The target is a predicted Fe-Mo cluster-binding protein of the NifX family, from Clostridium.

Target sequence: MSYRIAVGSGDGVFVDQHFATALQFLIYEVNGEEYDFIESRSNRIDCECSEYHKNKFSPLTEKINDCRAVLVGRIGPGAQNALKEQGIDSYDIQESIDVALEKLIDYYNKTDSKLKI

Starting nanobody, numbered sequentially along the chain: QVQLQESGGGLVQPGGSLRLSCAASGFTVRNAQLYWVRQAPEKGLEWVSTILGGESLTYYADSVKGRFTVSRDNAKNTLYLQMNSLKPEDAAQYYCAKMRNSSRDDEDKYRGQGTQVTVSS

Co-folded model of the target and the binder:
Amino acid sequence: MSYRIAVGSGDGVFVDQHFATALQFLIYEVNGEEYDFIESRSNRIDCECSEYHKNKFSPLTEKINDCRAVLVGRIGPGAQNALKEQGIDSYDIQESIDVALEKLIDYYNKTDSKLKI
Amino acid sequence: QVQLQESGGGLVQPGGSLRLSCAASGFTVRNAQLYWVRQAPEKGLEWVSTILGGESLTYYADSVKGRFTVSRDNAKNTLYLQMNSLKPEDAAQYYCAKMRNSSRDDEDKYRGQGTQVTVSS
Repeated sequence: MSYRIAVGSGDGVFVDQHFATALQFLIYEVNGEEYDFIESRSNRIDCECSEYHKNKFSPLTEKINDCRAVLVGRIGPGAQNALKEQGIDSYDIQESIDVALEKLIDYYNKTDSKLKI
Repeated sequence: QVQLQESGGGLVQPGGSLRLSCAASGFTVRNAQLYWVRQAPEKGLEWVSTILGGESLTYYADSVKGRFTVSRDNAKNTLYLQMNSLKPEDAAQYYCAKMRNSSRDDEDKYRGQGTQVTVSS
């Protein structure tokens, strides 16, 4: 079963962007212990929908609502709560992308293993 | 097996140019996330440039923006770093690296042996 992780990075190397101001998210698809870069997603507001947003983070959380988690260099509790309401795990971490992904994938594989009988 | 082999280093005067090459095997550079990093004596690795797969998005360290250009040739499965307006602080061992794509990778092997760039008056 595959899943996606969004990464806030300004250089394609380090997890270093603040969630609320990240210009783009780099999307990785994870399958078991393997992961691949899929695409970048701009945080520009491209939609002119008249829909009322539940909170100021909805435009950002909606762009990654297909992701299991987001990795950023900094994130505040308001954004964390908004992500949690969408079922998206959030982690602040100051590592290279590959180290951060490996740590989270390792954690998920161990946690997912413990939930299986 | 993933292998990376850098070449093109050498001695150059300040203001000069070099083009580094990184020949890749065991994977297709078209879809890979690739880096140039460098290490000066008694310093850690310093990130220089990134190129993302597919869309060829490129990123550069502030210290090299406007002077260095990363590119790839998918037909030759090779990554390049064009370095212009070289400065003494650019002198280092330069490595190309592939981002690991497995959490179980045992892979310092996703970095080549490096090529030396020396900038001297």

All structures here were computed, so every effect on binding is a prediction rather than a measurement.

## Variant 1: positions 100 and 103

Aspartate in place of Arg100 and glycine in place of Ser103, both in the binder's CDR3, reduced predicted binding. Arg100 had formed salt bridges with target Asp98 and Glu102, and Ser103 had hydrogen-bonded to target Glu33. The variant could not be placed reliably. Charge repulsion was plausible, though glycine may also have loosened the loop. The starting nanobody remained the working design.

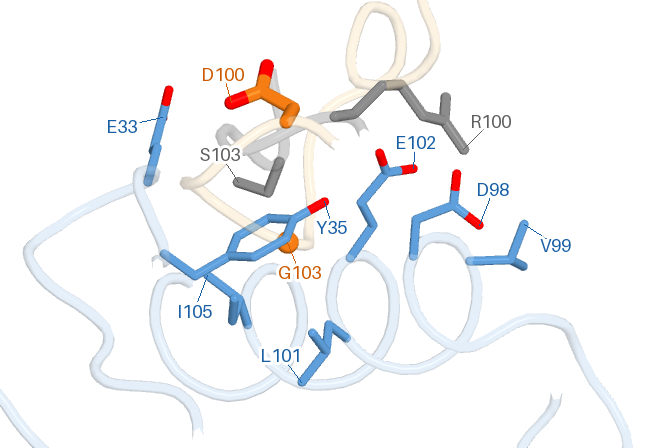
Aspartate at 100 and glycine at 103, overlaid on the earlier pose near target Glu33, Asp98 and Glu102, with old side chains gray, new ones orange and target residues blue. Each close-up shows one of several predicted models, with close polar atoms joined by dashes; the text counts only contacts that most of the models share.

## Variant 2: positions 33 and 101

Predicted binding was reduced with valine in place of Gln33 in CDR1 and tryptophan in place of Asn101 in CDR3. Gln33 had hydrogen-bonded to target Gly12 and Tyr28, which valine's side chain cannot do. Asn101 had paired backbone to backbone with target Tyr35. No dependable complex emerged to show the new contacts.

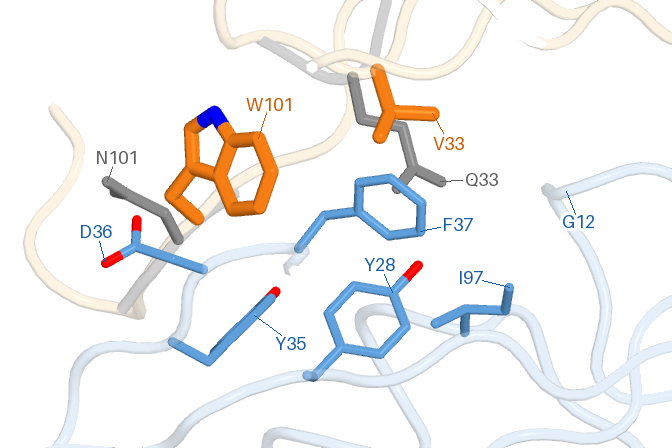
Valine at 33 and tryptophan at 101, with target Gly12, Tyr28 and Tyr35.

## Variant 3: positions 101 and 104

Glycine in place of Asn101 and serine in place of Arg104 reduced predicted binding. Serine could not keep the salt bridge from Arg104 to target Glu33, and glycine may have made the backbone pairing with target Tyr35 harder to hold. The variant's position was uncertain.

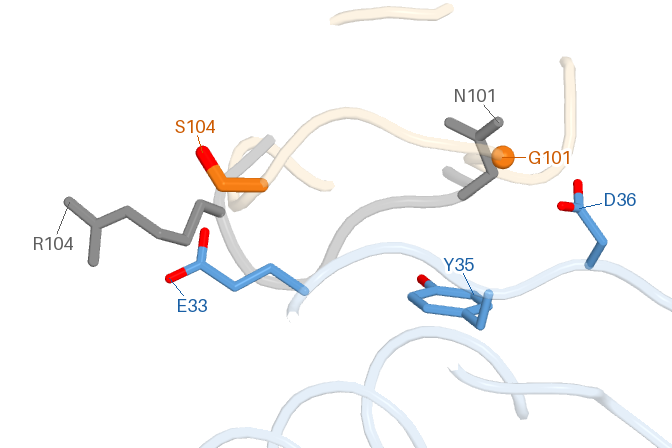
Glycine at 101 and serine at 104, overlaid on the earlier pose beside target Glu33 and Tyr35.

## Variant 4: position 99

With glutamine in place of Met99 in CDR3, predicted binding was reduced. Methionine had nestled against target Tyr28, Tyr35, Ile97 and Asp98. In this background the interface may have depended on that hydrophobic packing, although the model was too uncertain to show what glutamine did.

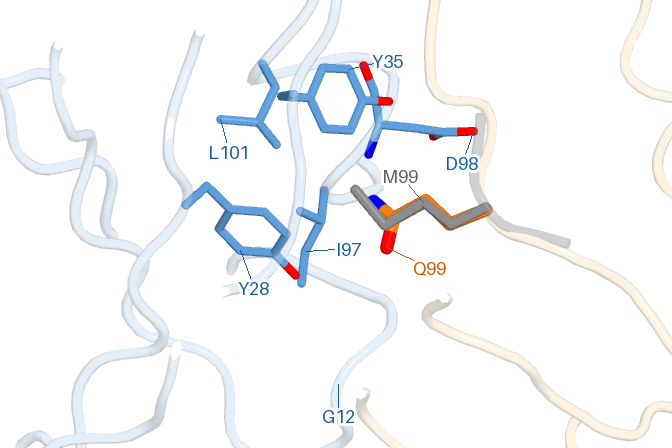
Glutamine at 99, with target Tyr28, Tyr35, Ile97 and Asp98.

## Variant 5: position 100

Lysine in place of Arg100 left predicted binding essentially unchanged. Lysine kept the backbone hydrogen bond to target Tyr35 and the salt bridge to Glu102, while touching Asp98 without a salt bridge. Either positive side chain seemed to suit this acidic patch. The working design kept arginine.

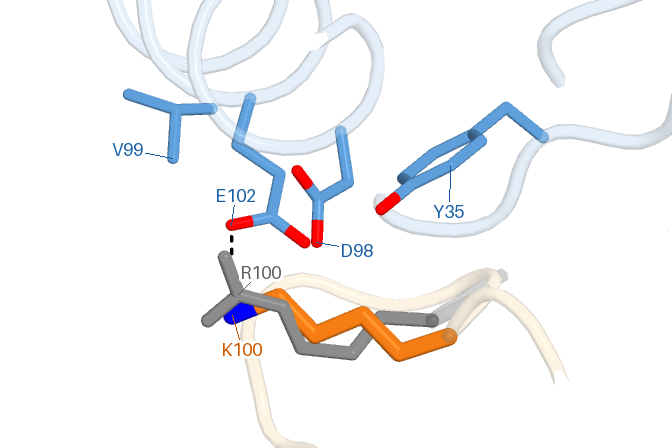
Lysine at 100, with target Tyr35, Asp98 and Glu102.

## Variant 6: positions 50 and 102

Lysine in place of Thr50 in CDR2, with tyrosine in place of Ser102 in CDR3, reduced predicted binding. Thr50 had hydrogen-bonded to the backbone of target Asp11 and rested on Gly12, while Ser102 had touched target Glu34. Lysine may have been too long for that site, but there was no trustworthy complex to confirm this.

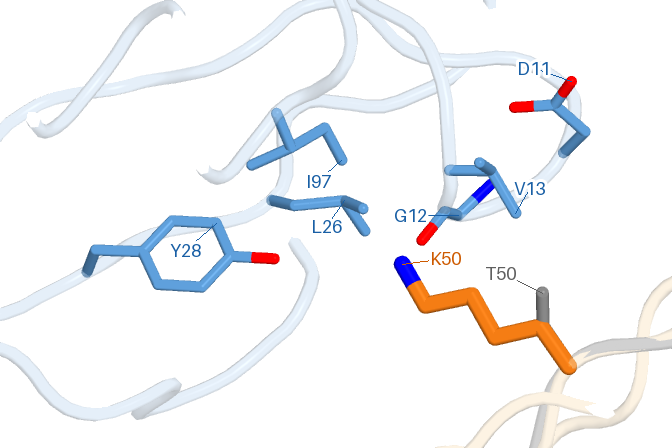
Lysine at 50, overlaid on the earlier pose near target Asp11, Gly12 and Val13.

## Variant 7: positions 33 and 50

Valine in place of Gln33 and leucine in place of Thr50 reduced predicted binding. Both original residues had hydrogen-bonded to the target's loop backbone, at Gly12 and Asp11 respectively. The new arrangement was unresolved, but hydrocarbon side chains would probably leave those polar groups without partners.

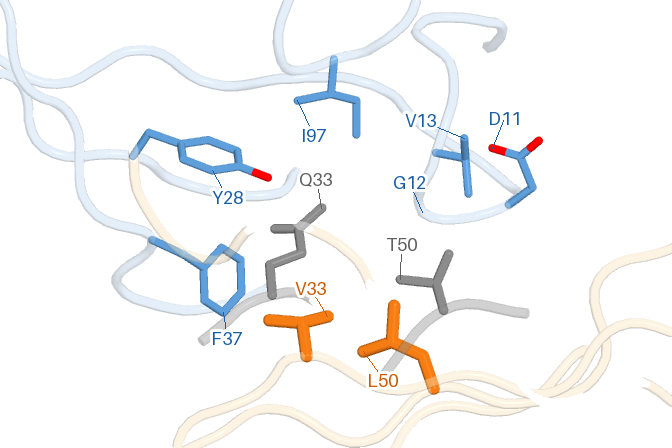
Valine at 33 and leucine at 50, with target Asp11, Gly12 and Tyr28.

## Variant 8: positions 99 and 103

Predicted binding was reduced by glutamate in place of Met99 together with lysine in place of Ser103. Met99 had lain against target Ile97 and Asp98, and Ser103 against Glu102. Burying a negative charge beside Asp98 could have been costly, though the variant had no clear placement.

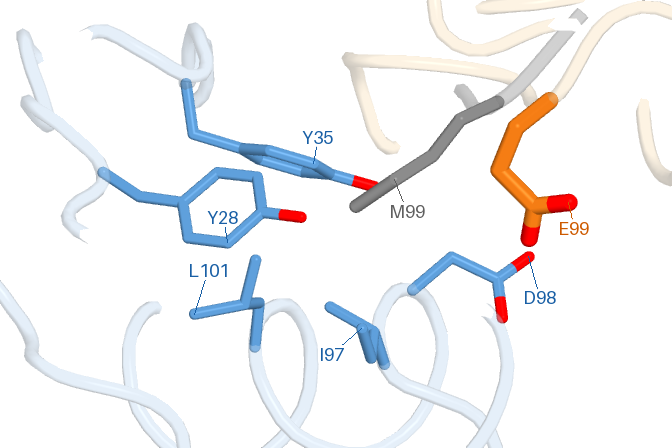
Glutamate at 99, with target Tyr28, Tyr35, Ile97 and Asp98.

## Variant 9: positions 35 and 57

Arginine in place of the binder's Tyr35 in CDR1 and valine in place of Leu57 in CDR2 reduced predicted binding. The tyrosine had hydrogen-bonded to the backbone of target Gly12 and covered Val13, whereas Leu57 had only grazed target Ser40. Losing the tyrosine seemed the likelier cause, but the new contacts could not be established.

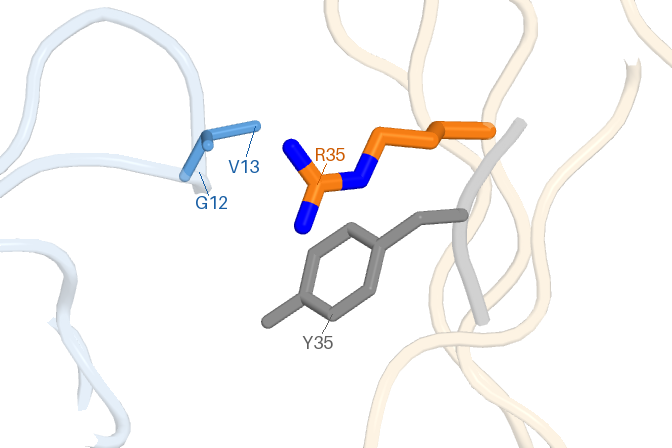
Arginine at 35, with target Gly12 and Val13.

## Variant 10: positions 50 and 59

With isoleucine in place of Thr50 and leucine in place of Tyr59, both in CDR2, predicted binding was reduced. Tyr59 had lain across target Gly10, Asp11 and Gly12 and hydrogen-bonded to Gln24. Each mutation removed a hydrogen-bonding hydroxyl, perhaps explaining why no convincing complex formed in the model.

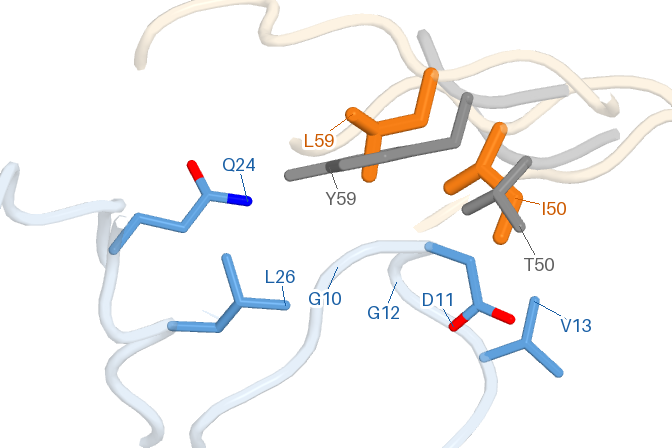
Isoleucine at 50 and leucine at 59, with target Gly10, Asp11, Gly12 and Gln24.

## Variant 11: position 103

Isoleucine in place of Ser103 greatly improved predicted binding. Like serine, it paired with the backbone of target Glu33 and touched Glu102, but it also packed against target Glu33, Tyr35, Ile105 and Asp106. The branched hydrophobic side chain apparently filled space between strand and helix that serine had left open. This variant became the working design.

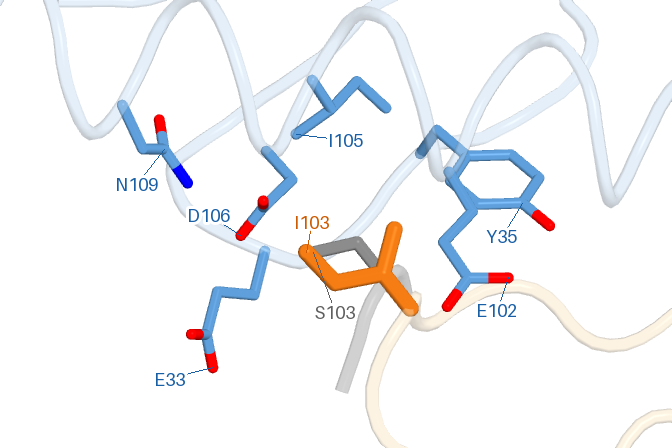
Isoleucine at 103, with target Glu33, Tyr35, Glu102, Ile105 and Asp106.

## Variant 12: positions 99 and 107

Glutamine in place of Met99 and proline in place of Glu107, both in CDR3, improved predicted binding. Gln99 gave up contact with target Ile97 but hydrogen-bonded to Tyr28 and Asp98. Position 107 only brushed target Asp98 before and after. Nearby, binder Gln33 lost its hydrogen bond to target Tyr28, and binder Arg100 changed how it bonded to target Tyr35.

Glutamine had fared worse in variant 4, so its effect may have depended on Ile103, or the gain may have come from proline stiffening the loop. Both mutations were carried forward.

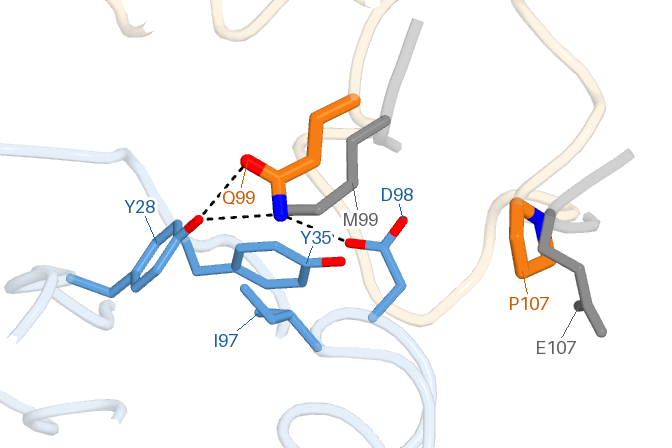
Glutamine at 99 and proline at 107, with target Tyr28, Tyr35 and Asp98.

## Variant 13: positions 100 and 101

Histidine in place of Arg100 and leucine in place of Asn101 sharply reduced predicted binding. Arg100 had bonded to target Tyr35, Asp98 and Glu102, and Asn101 to the Tyr35 backbone. The variant's placement was doubtful, but the shorter, mostly neutral histidine probably could not sustain the Glu102 salt bridge.

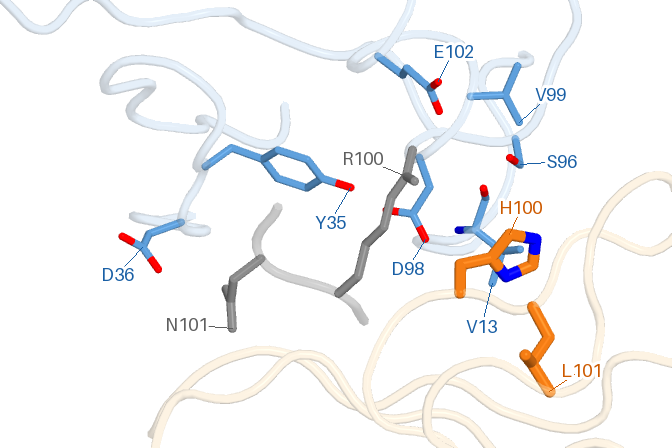
Histidine at 100 and leucine at 101, overlaid on the earlier pose near target Tyr35, Asp98 and Glu102.

## Variant 14: position 101

With arginine in place of Asn101, predicted binding was reduced. The backbone pairing with target Tyr35 survived, and arginine added salt bridges to target Glu34 and Asp36. These contacts did not explain the result, a reminder that extra charge pairs need not help.

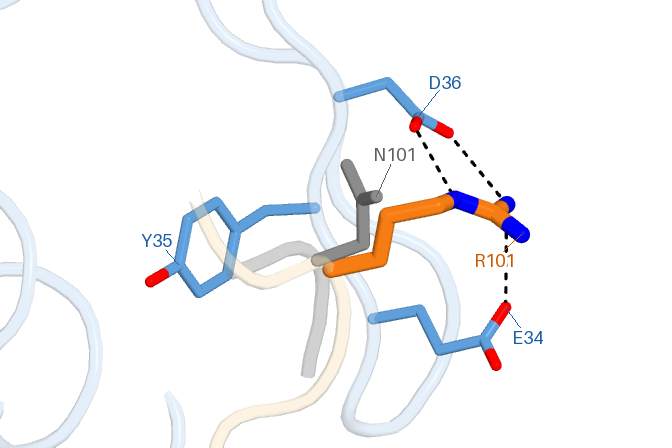
Arginine at 101, with target Glu34, Tyr35 and Asp36.

## Variant 15: positions 99 and 100

Tyrosine in place of Gln99 and tryptophan in place of Arg100 greatly reduced predicted binding. Gln99 had hydrogen-bonded to target Tyr28 and Asp98, and Arg100 had paired with Glu102. The two rings removed a positive charge and may have crowded the site, though their positions remained unsettled.

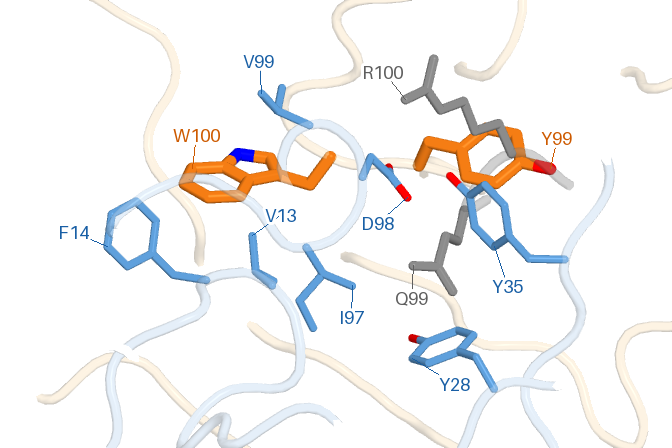
Tyrosine at 99 and tryptophan at 100, overlaid on the earlier pose near target Tyr28, Tyr35 and Asp98.

## Variant 16: positions 99 and 103

Methionine in place of Gln99 and alanine in place of Ile103 reduced predicted binding. Methionine regained target Ile97 but lost glutamine's hydrogen bonds. Alanine kept the backbone bond to target Glu33 but no longer reached Tyr35 or Ile105. Binder Gln33 and Arg100 recovered earlier polar contacts, apparently without making up the difference.

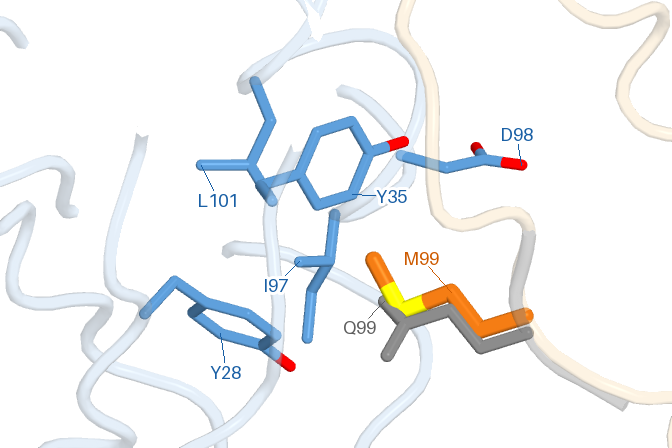
Methionine at 99, with target Tyr28, Tyr35, Ile97 and Asp98.

## Variant 17: positions 33 and 102

With threonine in place of Gln33 and histidine in place of Ser102, predicted binding was improved. His102 packed against target Glu33 and Glu34, which serine had by then only skimmed. Thr33 made less contact with target Phe37 than glutamine had, and binder Tyr59 regained contact with target Gly12. Histidine's packing may have helped, but neither mutation was tested alone. Both entered the working design.

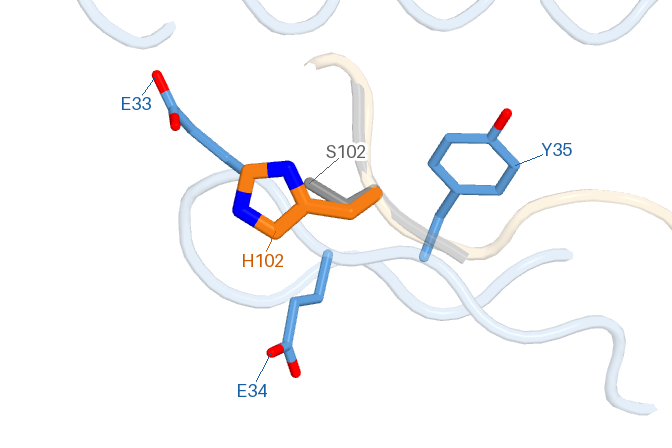
Histidine at 102, with target Glu33, Glu34 and Tyr35.

## What the predictions favored

The best design was variant 17, carrying Thr33, Gln99, His102, Ile103 and Pro107. Its modeled interface was confident, and its predicted binding was greatly improved over the start.

Final sequence: QVQLQESGGGLVQPGGSLRLSCAASGFTVRNATLYWVRQAPEKGLEWVSTILGGESLTYYADSVKGRFTVSRDNAKNTLYLQMNSLKPEDAAQYYCAKQRNHIRDDPDKYRGQGTQVTVSS

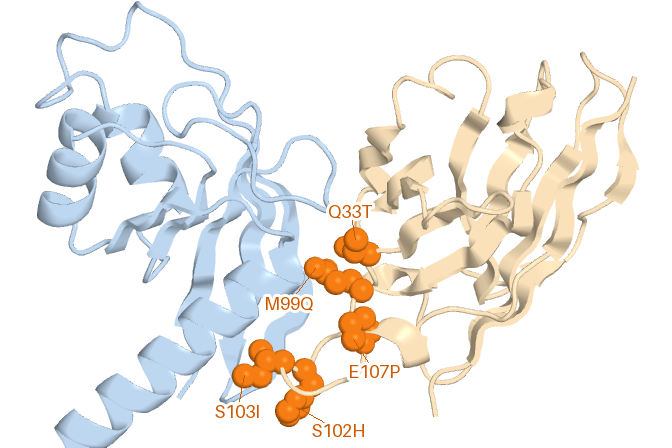
The final complex, with the target pale blue, the binder pale orange and side chains that differ from the start as orange spheres.

The predictions favored a CDR3 that paired its backbone with target Tyr35 and Glu33 through positions 101 and 103. The clearest preference was a branched hydrophobic side chain at 103, reaching target Tyr35 and Ile105. Position 100 suited a long positive residue facing target Glu102, and Arg104 met target Glu33 and Asp106. Gln99 with Pro107, and Thr33 with His102, were favored only as pairs. Binder Tyr35, Trp47, Thr50 and Tyr59 held the target's Gly10 to Val13 loop with aromatic rings and hydroxyls, while Leu52 covered target Leu26 and Phe37; Trp47 and Leu52 were never varied.

Mostly on the evidence of paired mutations, the predictions disfavored removing those hydroxyls, putting acidic or bulky aromatic residues at 99 or 100, shrinking Ile103, and replacing Asn101, even with a residue that added salt bridges.